The site on this bacterial DUF2132 domain-containing protein posed a mixed chemical problem: aromatic and aliphatic side chains that needed covering lay among arginines and a glutamate that needed water or polar partners. The binder was a helical miniprotein of 91 residues.

Target: MSGQANNPTHGVTLEMMLEQLQAHYGWDGLAARVDVRCFRNDPSIKSSLVFLRRTPWARAKVEALFIEMKSRPADTRPRLFGKKAG

Starting binder: SEEERRRREIEAAVKEVFAELPQEQKELQRAAARGEPGGFERWEADPYQAELDRLMREADAEVERRGLSILDAIELLIRVHREYRERRRQQ

Here is the predicted structure of the unmutated complex.
């Protein structure tokens, strides 16, 4: 088990996913990818959580986007270290 | 791959959960999602949706407590949706 294998998505709350997606894409990027009002009109983490919890199709789209973001090739980022093996 | 196949099956199940909603509830969700005037407010206050939110919050707590994977979490939420629909259909 290398220091590179840190991909557990167990127990990742919807809030954690949304925070990371918002930081990565911004609200505009989220709205472009998942067409829902809560990403366009006065967006906030709190209001988006309320909507996504009740709306499984929207949550599933957000979840798929999160998985896609996490699956980006590592070669698009500098290897920060592996100073101890990698 | 197996993970991609599972993801597609889950996406299909999510579409079925939406399609299985009473027509009134489908219209409420669409109006809220599209930002139609007053749509979000009507959806937010709707008693059907409010009880569903309570059930979903309980399910989210279980996801965290059990350490479920993202896909396992979505499957749990789908099951909660379907069970709620069945109970409402029997009323």
């Amino acid at each position: 088990m290398s220091g590179q294998a840190n991909n557990p998505t167990h127990g990742v709350t919807l809030e954690m996913m949304l925070e990371q997606l918002q930081a990565h894409y911004g609200w505009d990027g989220l709205a472009a990818r998942v067409d829902v009002r809560c990403f366009r009109n006065d967006p906030s983490i709190k209001s988006s959580l309320v909507f996504l919890r009740r709306t499984p199709w929207a949550r599933a789209k957000v979840e798929a986007l999160f998985i896609e973001m996490k699956s980006r090739p590592a070669d698009t980022r500098p290897r920060l270290f592996g100073k101890k093996a990698g | 791959s197996e993970e991609e196949r599972r993801r597609r099956e889950i996406e299909a199940a999510v579409k079925e959960v939406f399609a299985e909603l009473p027509q009134e509830q489908k219209e409420l969700q669409r109006a809220a999602a599209r930002g139609e005037p007053g749509g979000f407010e009507r959806w937010e206050a709707d008693p059907y949706q409010a009880e569903l939110d309570r059930l979903m919050r309980e399910a989210d707590a279980e996801v965290e407590r059990r350490g479920l994977s993202i896909l396992d979490a979505i499957e749990l939420l789908i099951r909660v949706h379907r069970e709620y629909r069945e109970r409402r259909r029997q009323q």

Every structure and binding change here was computed, and none was measured. Each design added mutations to the best binder so far, which served as the reference.

The R57P/L71Y design was predicted to bind less tightly than the starting binder. Binder R57 had lain against target R53, while L71 only grazed target I67. The variant had no reliable placement, but proline within helix 4 would remove a backbone hydrogen bond and could have distorted the helix.

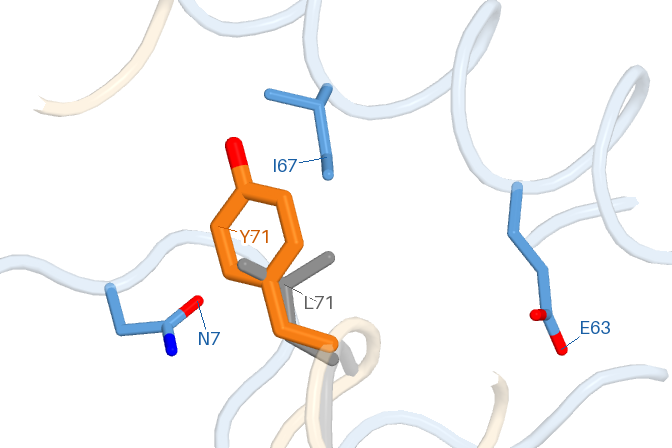
L71Y near target N7, E63 and I67, with the old side chain gray, the new one orange and target residues blue. Dashes in these pictures mark polar contacts in a single prediction; the discussion ignores those that don't recur across predictions.

R7I/A32Q weakened predicted binding. Both binder positions had been peripheral, R7 brushing target I67 and A32 brushing target R37 and F51. The complex could not be modelled with confidence, and such light contacts did not explain the loss.

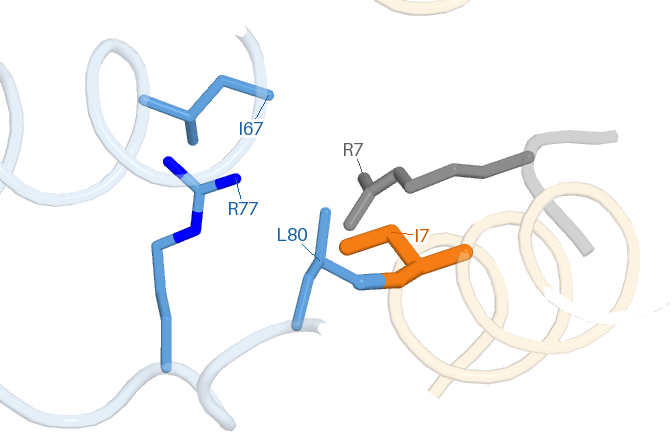
R7I with target I67, R77 and L80.

With A13E/E64R, the binder was expected to bind about equally well. Position 13 made no lasting contact as either residue, and R64 rested on target T13 as E64 had. That contact apparently tolerated either charge. The reference stayed unchanged.

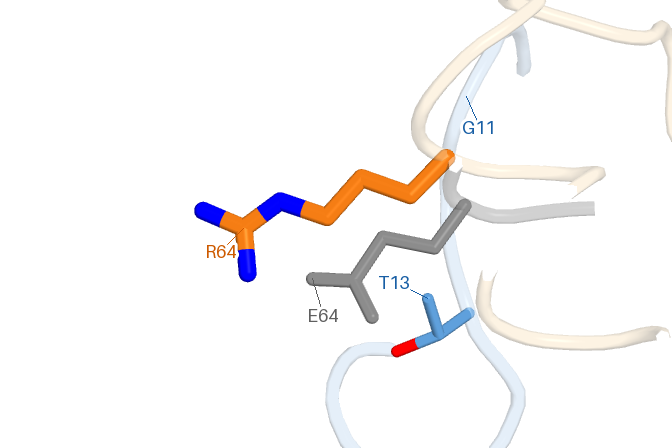
E64R beside target G11 and T13.

A32K/E44R left the binder far less able to bind, by prediction. Binder A32 had sat near target R37 and F51, and E44 had made a backbone hydrogen bond with target R54. No trustworthy pose emerged; added positive charge near these arginines was a plausible cause.

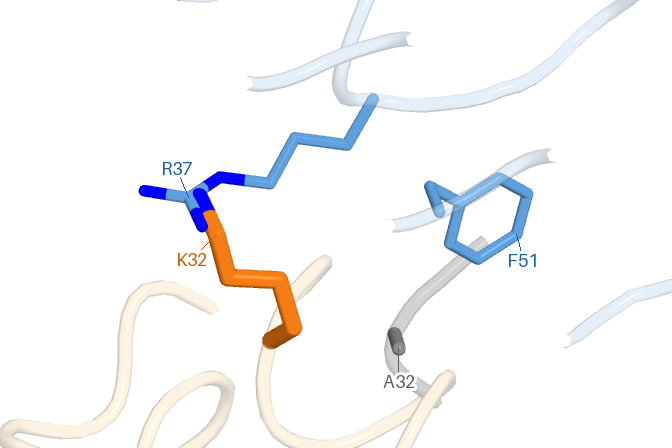
A32K, overlaid on the earlier pose, with target R37 and F51.

The A33D/M56Q design was also computed to bind much less tightly. Binder A33 had nestled against target F51 and W57, its backbone hydrogen-bonded to that of target R37, while M56 lay along target R53. The new arrangement was uncertain, though burying a carboxylate against aromatic rings would be costly.

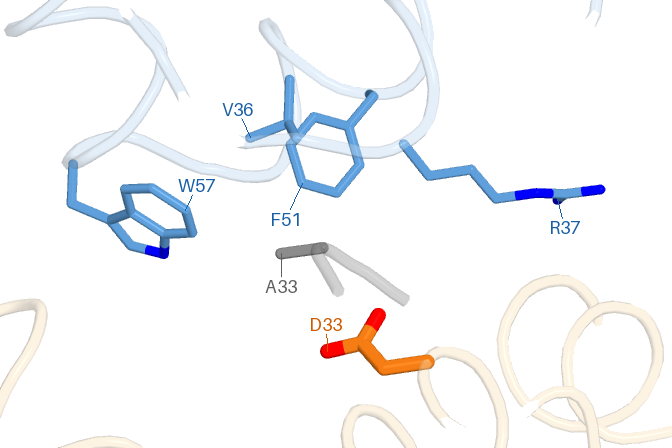
A33D, overlaid on the earlier pose, among target V36, R37, F51 and W57.

I74L/L77V improved predicted binding and became the reference. In binder helix 5, position 74 shifted its packing from target E63 to A60, and the shorter V77 kept the contact with target R59. Both stayed aliphatic, so the pair probably refined the fit between helices, though neither mutation was tested alone.

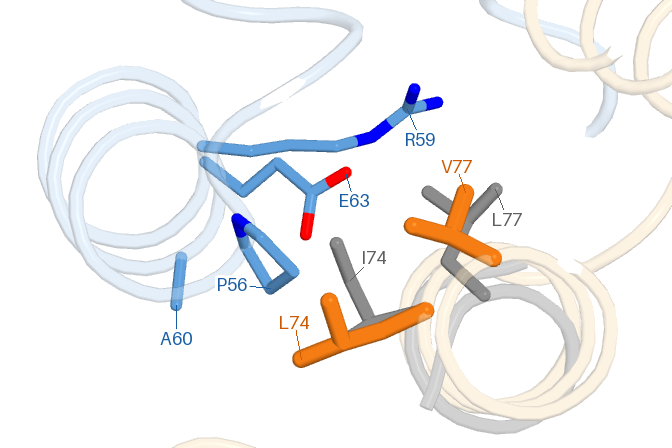
I74L/L77V facing target P56, R59, A60 and E63.

With F40Y/V77G, the binder was expected to bind worse. Y40 only skimmed target R37, where F40 had packed, and G77 lost target R59. The binder's D53 salt bridge to target R54 also went, although D60 gained one to target R53. Glycine probably cost both packing and helix stability.

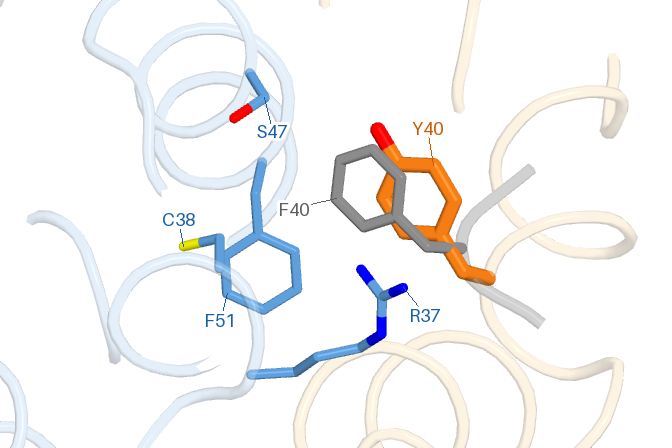
F40Y near target R37, C38, S47 and F51.

G35A/D60R left predicted binding far poorer, with no dependable pose. Binder G35, in a loop, had hardly reached target R37, whereas D60 had touched target T13 and formed a salt bridge with target R59. Reversing that charge would be expected to turn attraction into repulsion, although the loop mutation may have contributed.

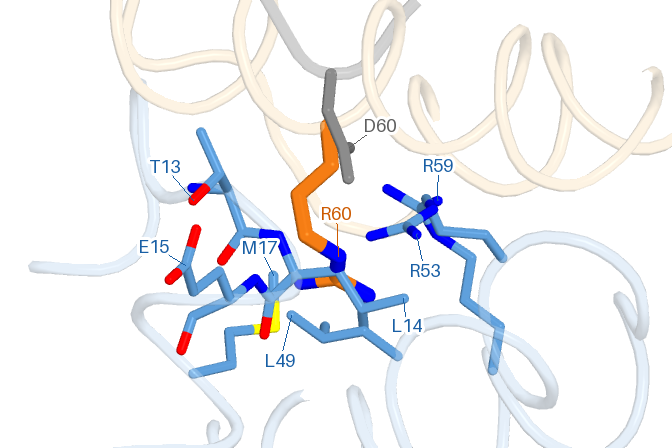
D60R, overlaid on the earlier pose, with target T13, L14, R53 and R59.

The L52E/M56Y design was predicted to bind less tightly. Locally it looked attractive: E52 added a salt bridge to target R54, and Y56 extended its packing from target R53 to R54. However, binder E44 lost its backbone hydrogen bond with that arginine and D53 its packing there, suggesting that the new contacts displaced existing ones.

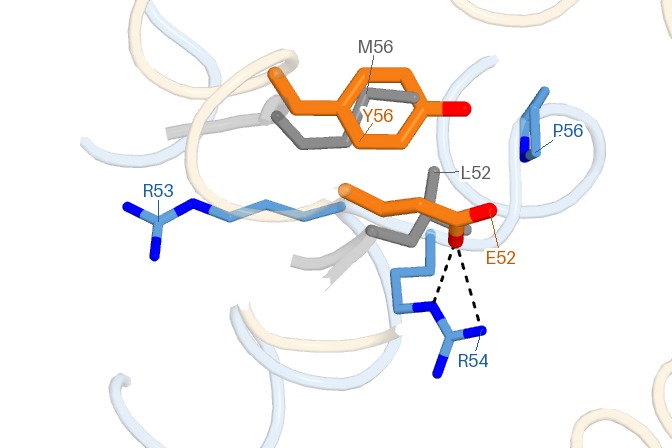
L52E/M56Y against target R53, R54 and P56.

E64R/S69L weakened computed binding. Position 64 kept target T13 but lost target M16, and L69 touched target H10 as serine had. The salt bridge to target R53 passed from binder D53 to D60. Since E64R had appeared in a neutral pair, suspicion fell on leucine, perhaps a poor replacement for a serine just ahead of helix 5.

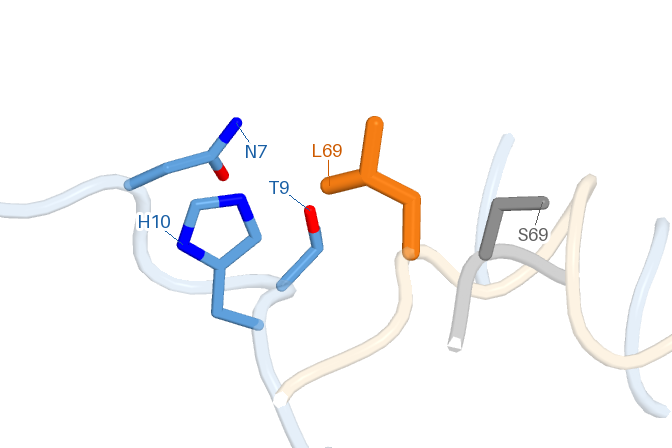
S69L beside target N7, T9 and H10.

With D53T/E64Q, the binder was expected to bind much worse. Binder D53 had formed salt bridges with target R53 and R54; threonine offered only a hydrogen bond to R54. Q64 kept target T13 but not M16. Both mutations removed negative charge, and the lost bridges seemed the likelier cause.

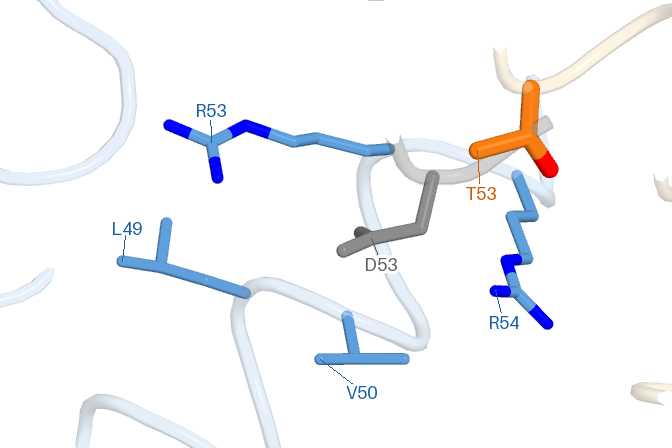
D53T with target L49, V50, R53 and R54.

Q29K/L52F left the binder far less able to bind in the prediction. Binder Q29 had hydrogen-bonded to target W57, and L52 had packed against target R54. The variant could not be placed reliably. Lysine cannot accept a hydrogen bond as glutamine can, and phenylalanine may have crowded the arginine.

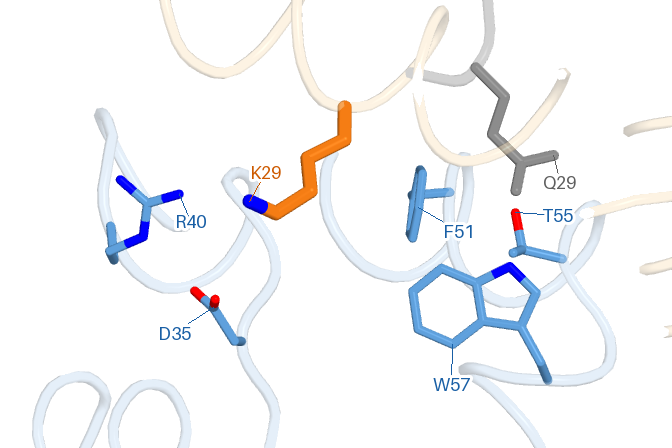
Q29K, overlaid on the earlier pose, near target F51, T55 and W57.

The W43M/E64R design was predicted to bind more tightly and was carried forward. M43 retained target F51 and R54 but gave up target V50 and a backbone hydrogen bond with R54; R64 again touched target T13 without M16. Meanwhile binder Q29 reached the backbone of target R54, and A32 settled on target F51. The smaller, flexible methionine may have let helix 2 seat better, though its effect was not isolated.

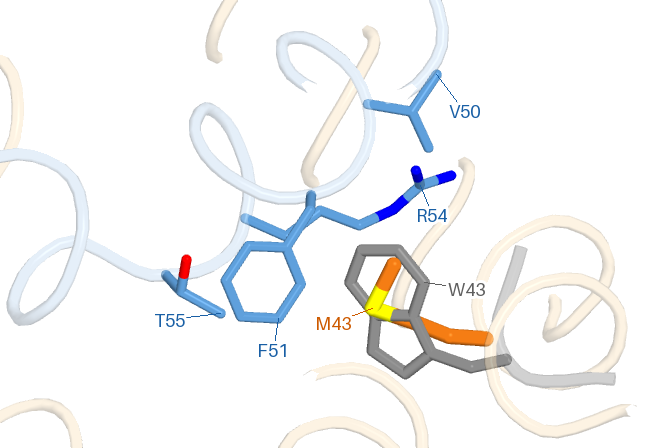
W43M against target V50, F51, R54 and T55.

L68H/L74H sharply weakened predicted binding. H68 preserved the backbone hydrogen bond with target G11. Where L74 had touched target E63, H74 hydrogen-bonded to it and also reached target R59 and A60. These extra contacts may not have repaid the cost of desolvating polar rings where leucines had been.

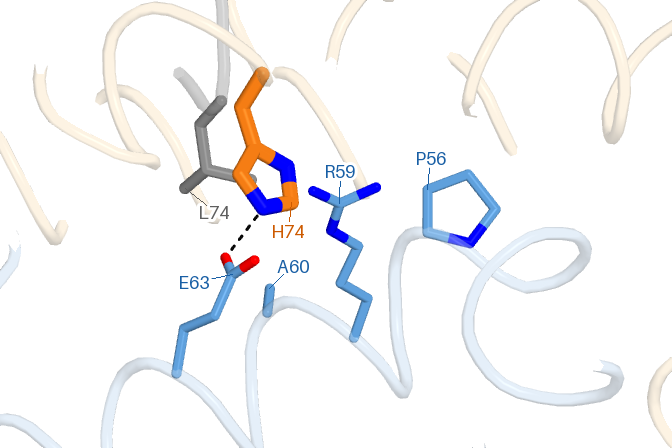
L74H facing target P56, R59, A60 and E63.

With A33Q/M43I, the binder was expected to bind far worse, and its position became uncertain. Binder A33 and M43 had both packed on target F51. Glutamine probably needed more room than alanine left, while branched isoleucine may have adapted less readily than methionine.

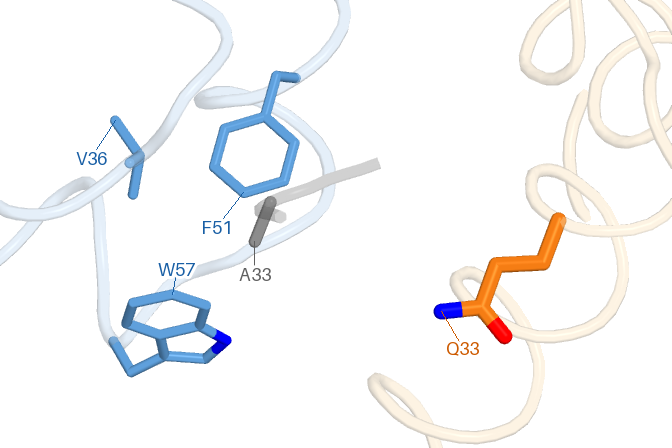
A33Q, overlaid on the earlier pose, with target V36, F51 and W57.

A13E/V14K left the binder better able to bind, as modelled, and became the reference. E13 again made no steady contact. Position 14 exchanged packing on target P56, W57 and A60 for a salt bridge to target E63, while binder F18 gained target P56 and Q29 regained its hydrogen bond to target W57. The lysine was the likelier contributor, supplying a charge partner while phenylalanine covered the nonpolar patch.

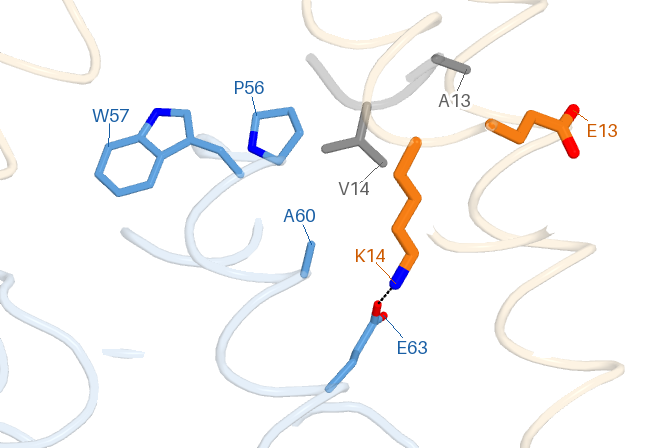
A13E/V14K with target P56, W57, A60 and E63.

The D60G/I70T design was predicted to bind much less tightly and had no credible pose. Binder D60 had engaged target R59, T13 and the backbone of L14. I70 had packed on target T9, F66 and I67, with a backbone hydrogen bond to T9. Glycine removed the carboxylate and threonine reduced the hydrophobic surface, so either could have been responsible.

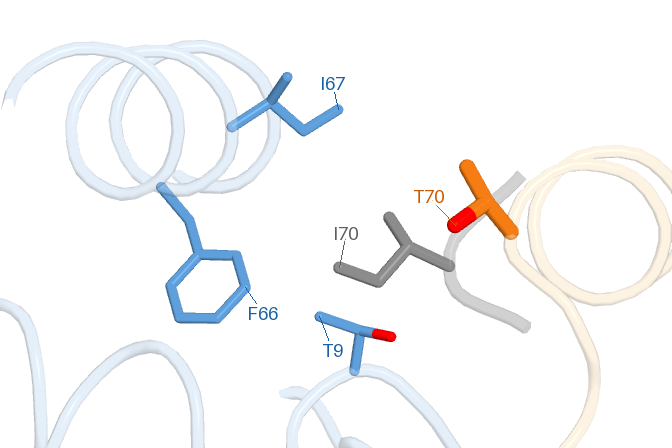
I70T, overlaid on the earlier pose, against target T9, F66 and I67.

A33M/H81Q greatly weakened computed binding. M33 kept target F51 and W57 and added V36, but lost the backbone hydrogen bond with target R37; neighboring binder A32 also left target F51. Q81 touched target P56 as histidine had. The larger residue at 33 probably held the backbones apart, consistent with the earlier aspartate and glutamine results.

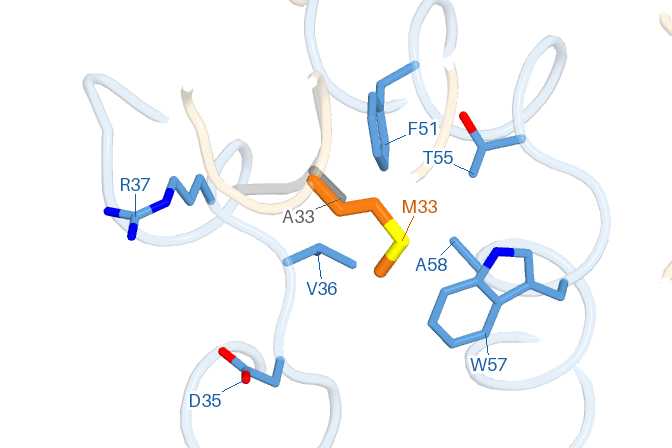
A33M among target V36, R37, F51 and W57.

The best design overall carried A13E/V14K/W43M/E64R/I74L/L77V. It was predicted to bind far better than the start, with a confidently modelled interface.

Final binder: SEEERRRREIEAEKKEVFAELPQEQKELQRAAARGEPGGFERMEADPYQAELDRLMREADAEVRRRGLSILDALELVIRVHREYRERRRQQ

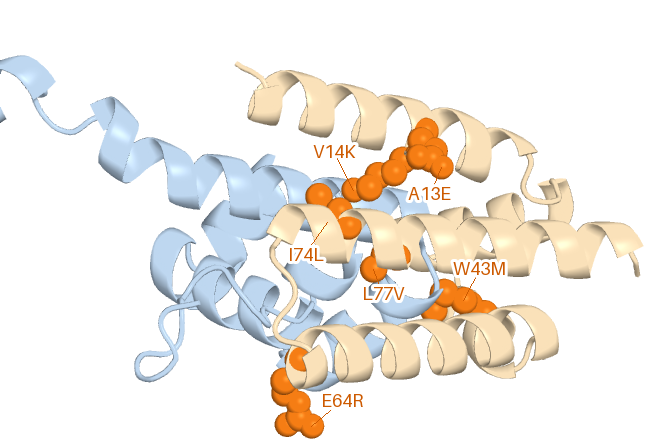
The final complex, with the target pale blue, the binder pale orange and side chains differing from the start as orange spheres.

Bearing in mind that mutations always came in pairs, the predictions favored carboxylates at binder 53 and 60 for target R53, R54 and R59, and lysine at 14 for target E63. Around target F51 and W57, they favored alanine at 33, allowing backbone contact with target R37, with glutamine at 29, methionine at 43 and F18 covering target P56 and W57. Helix 5 fared best with aliphatic residues: I70 against target F66 and I67, and L74 and V77 along target E63 and R59. They disfavored bulk at 33, loss of the acids at 53 and 60, positive charge at 29, 32 or 44, proline or glycine within the contacting helices, and polar replacements at 70 or 74, even when these added contacts.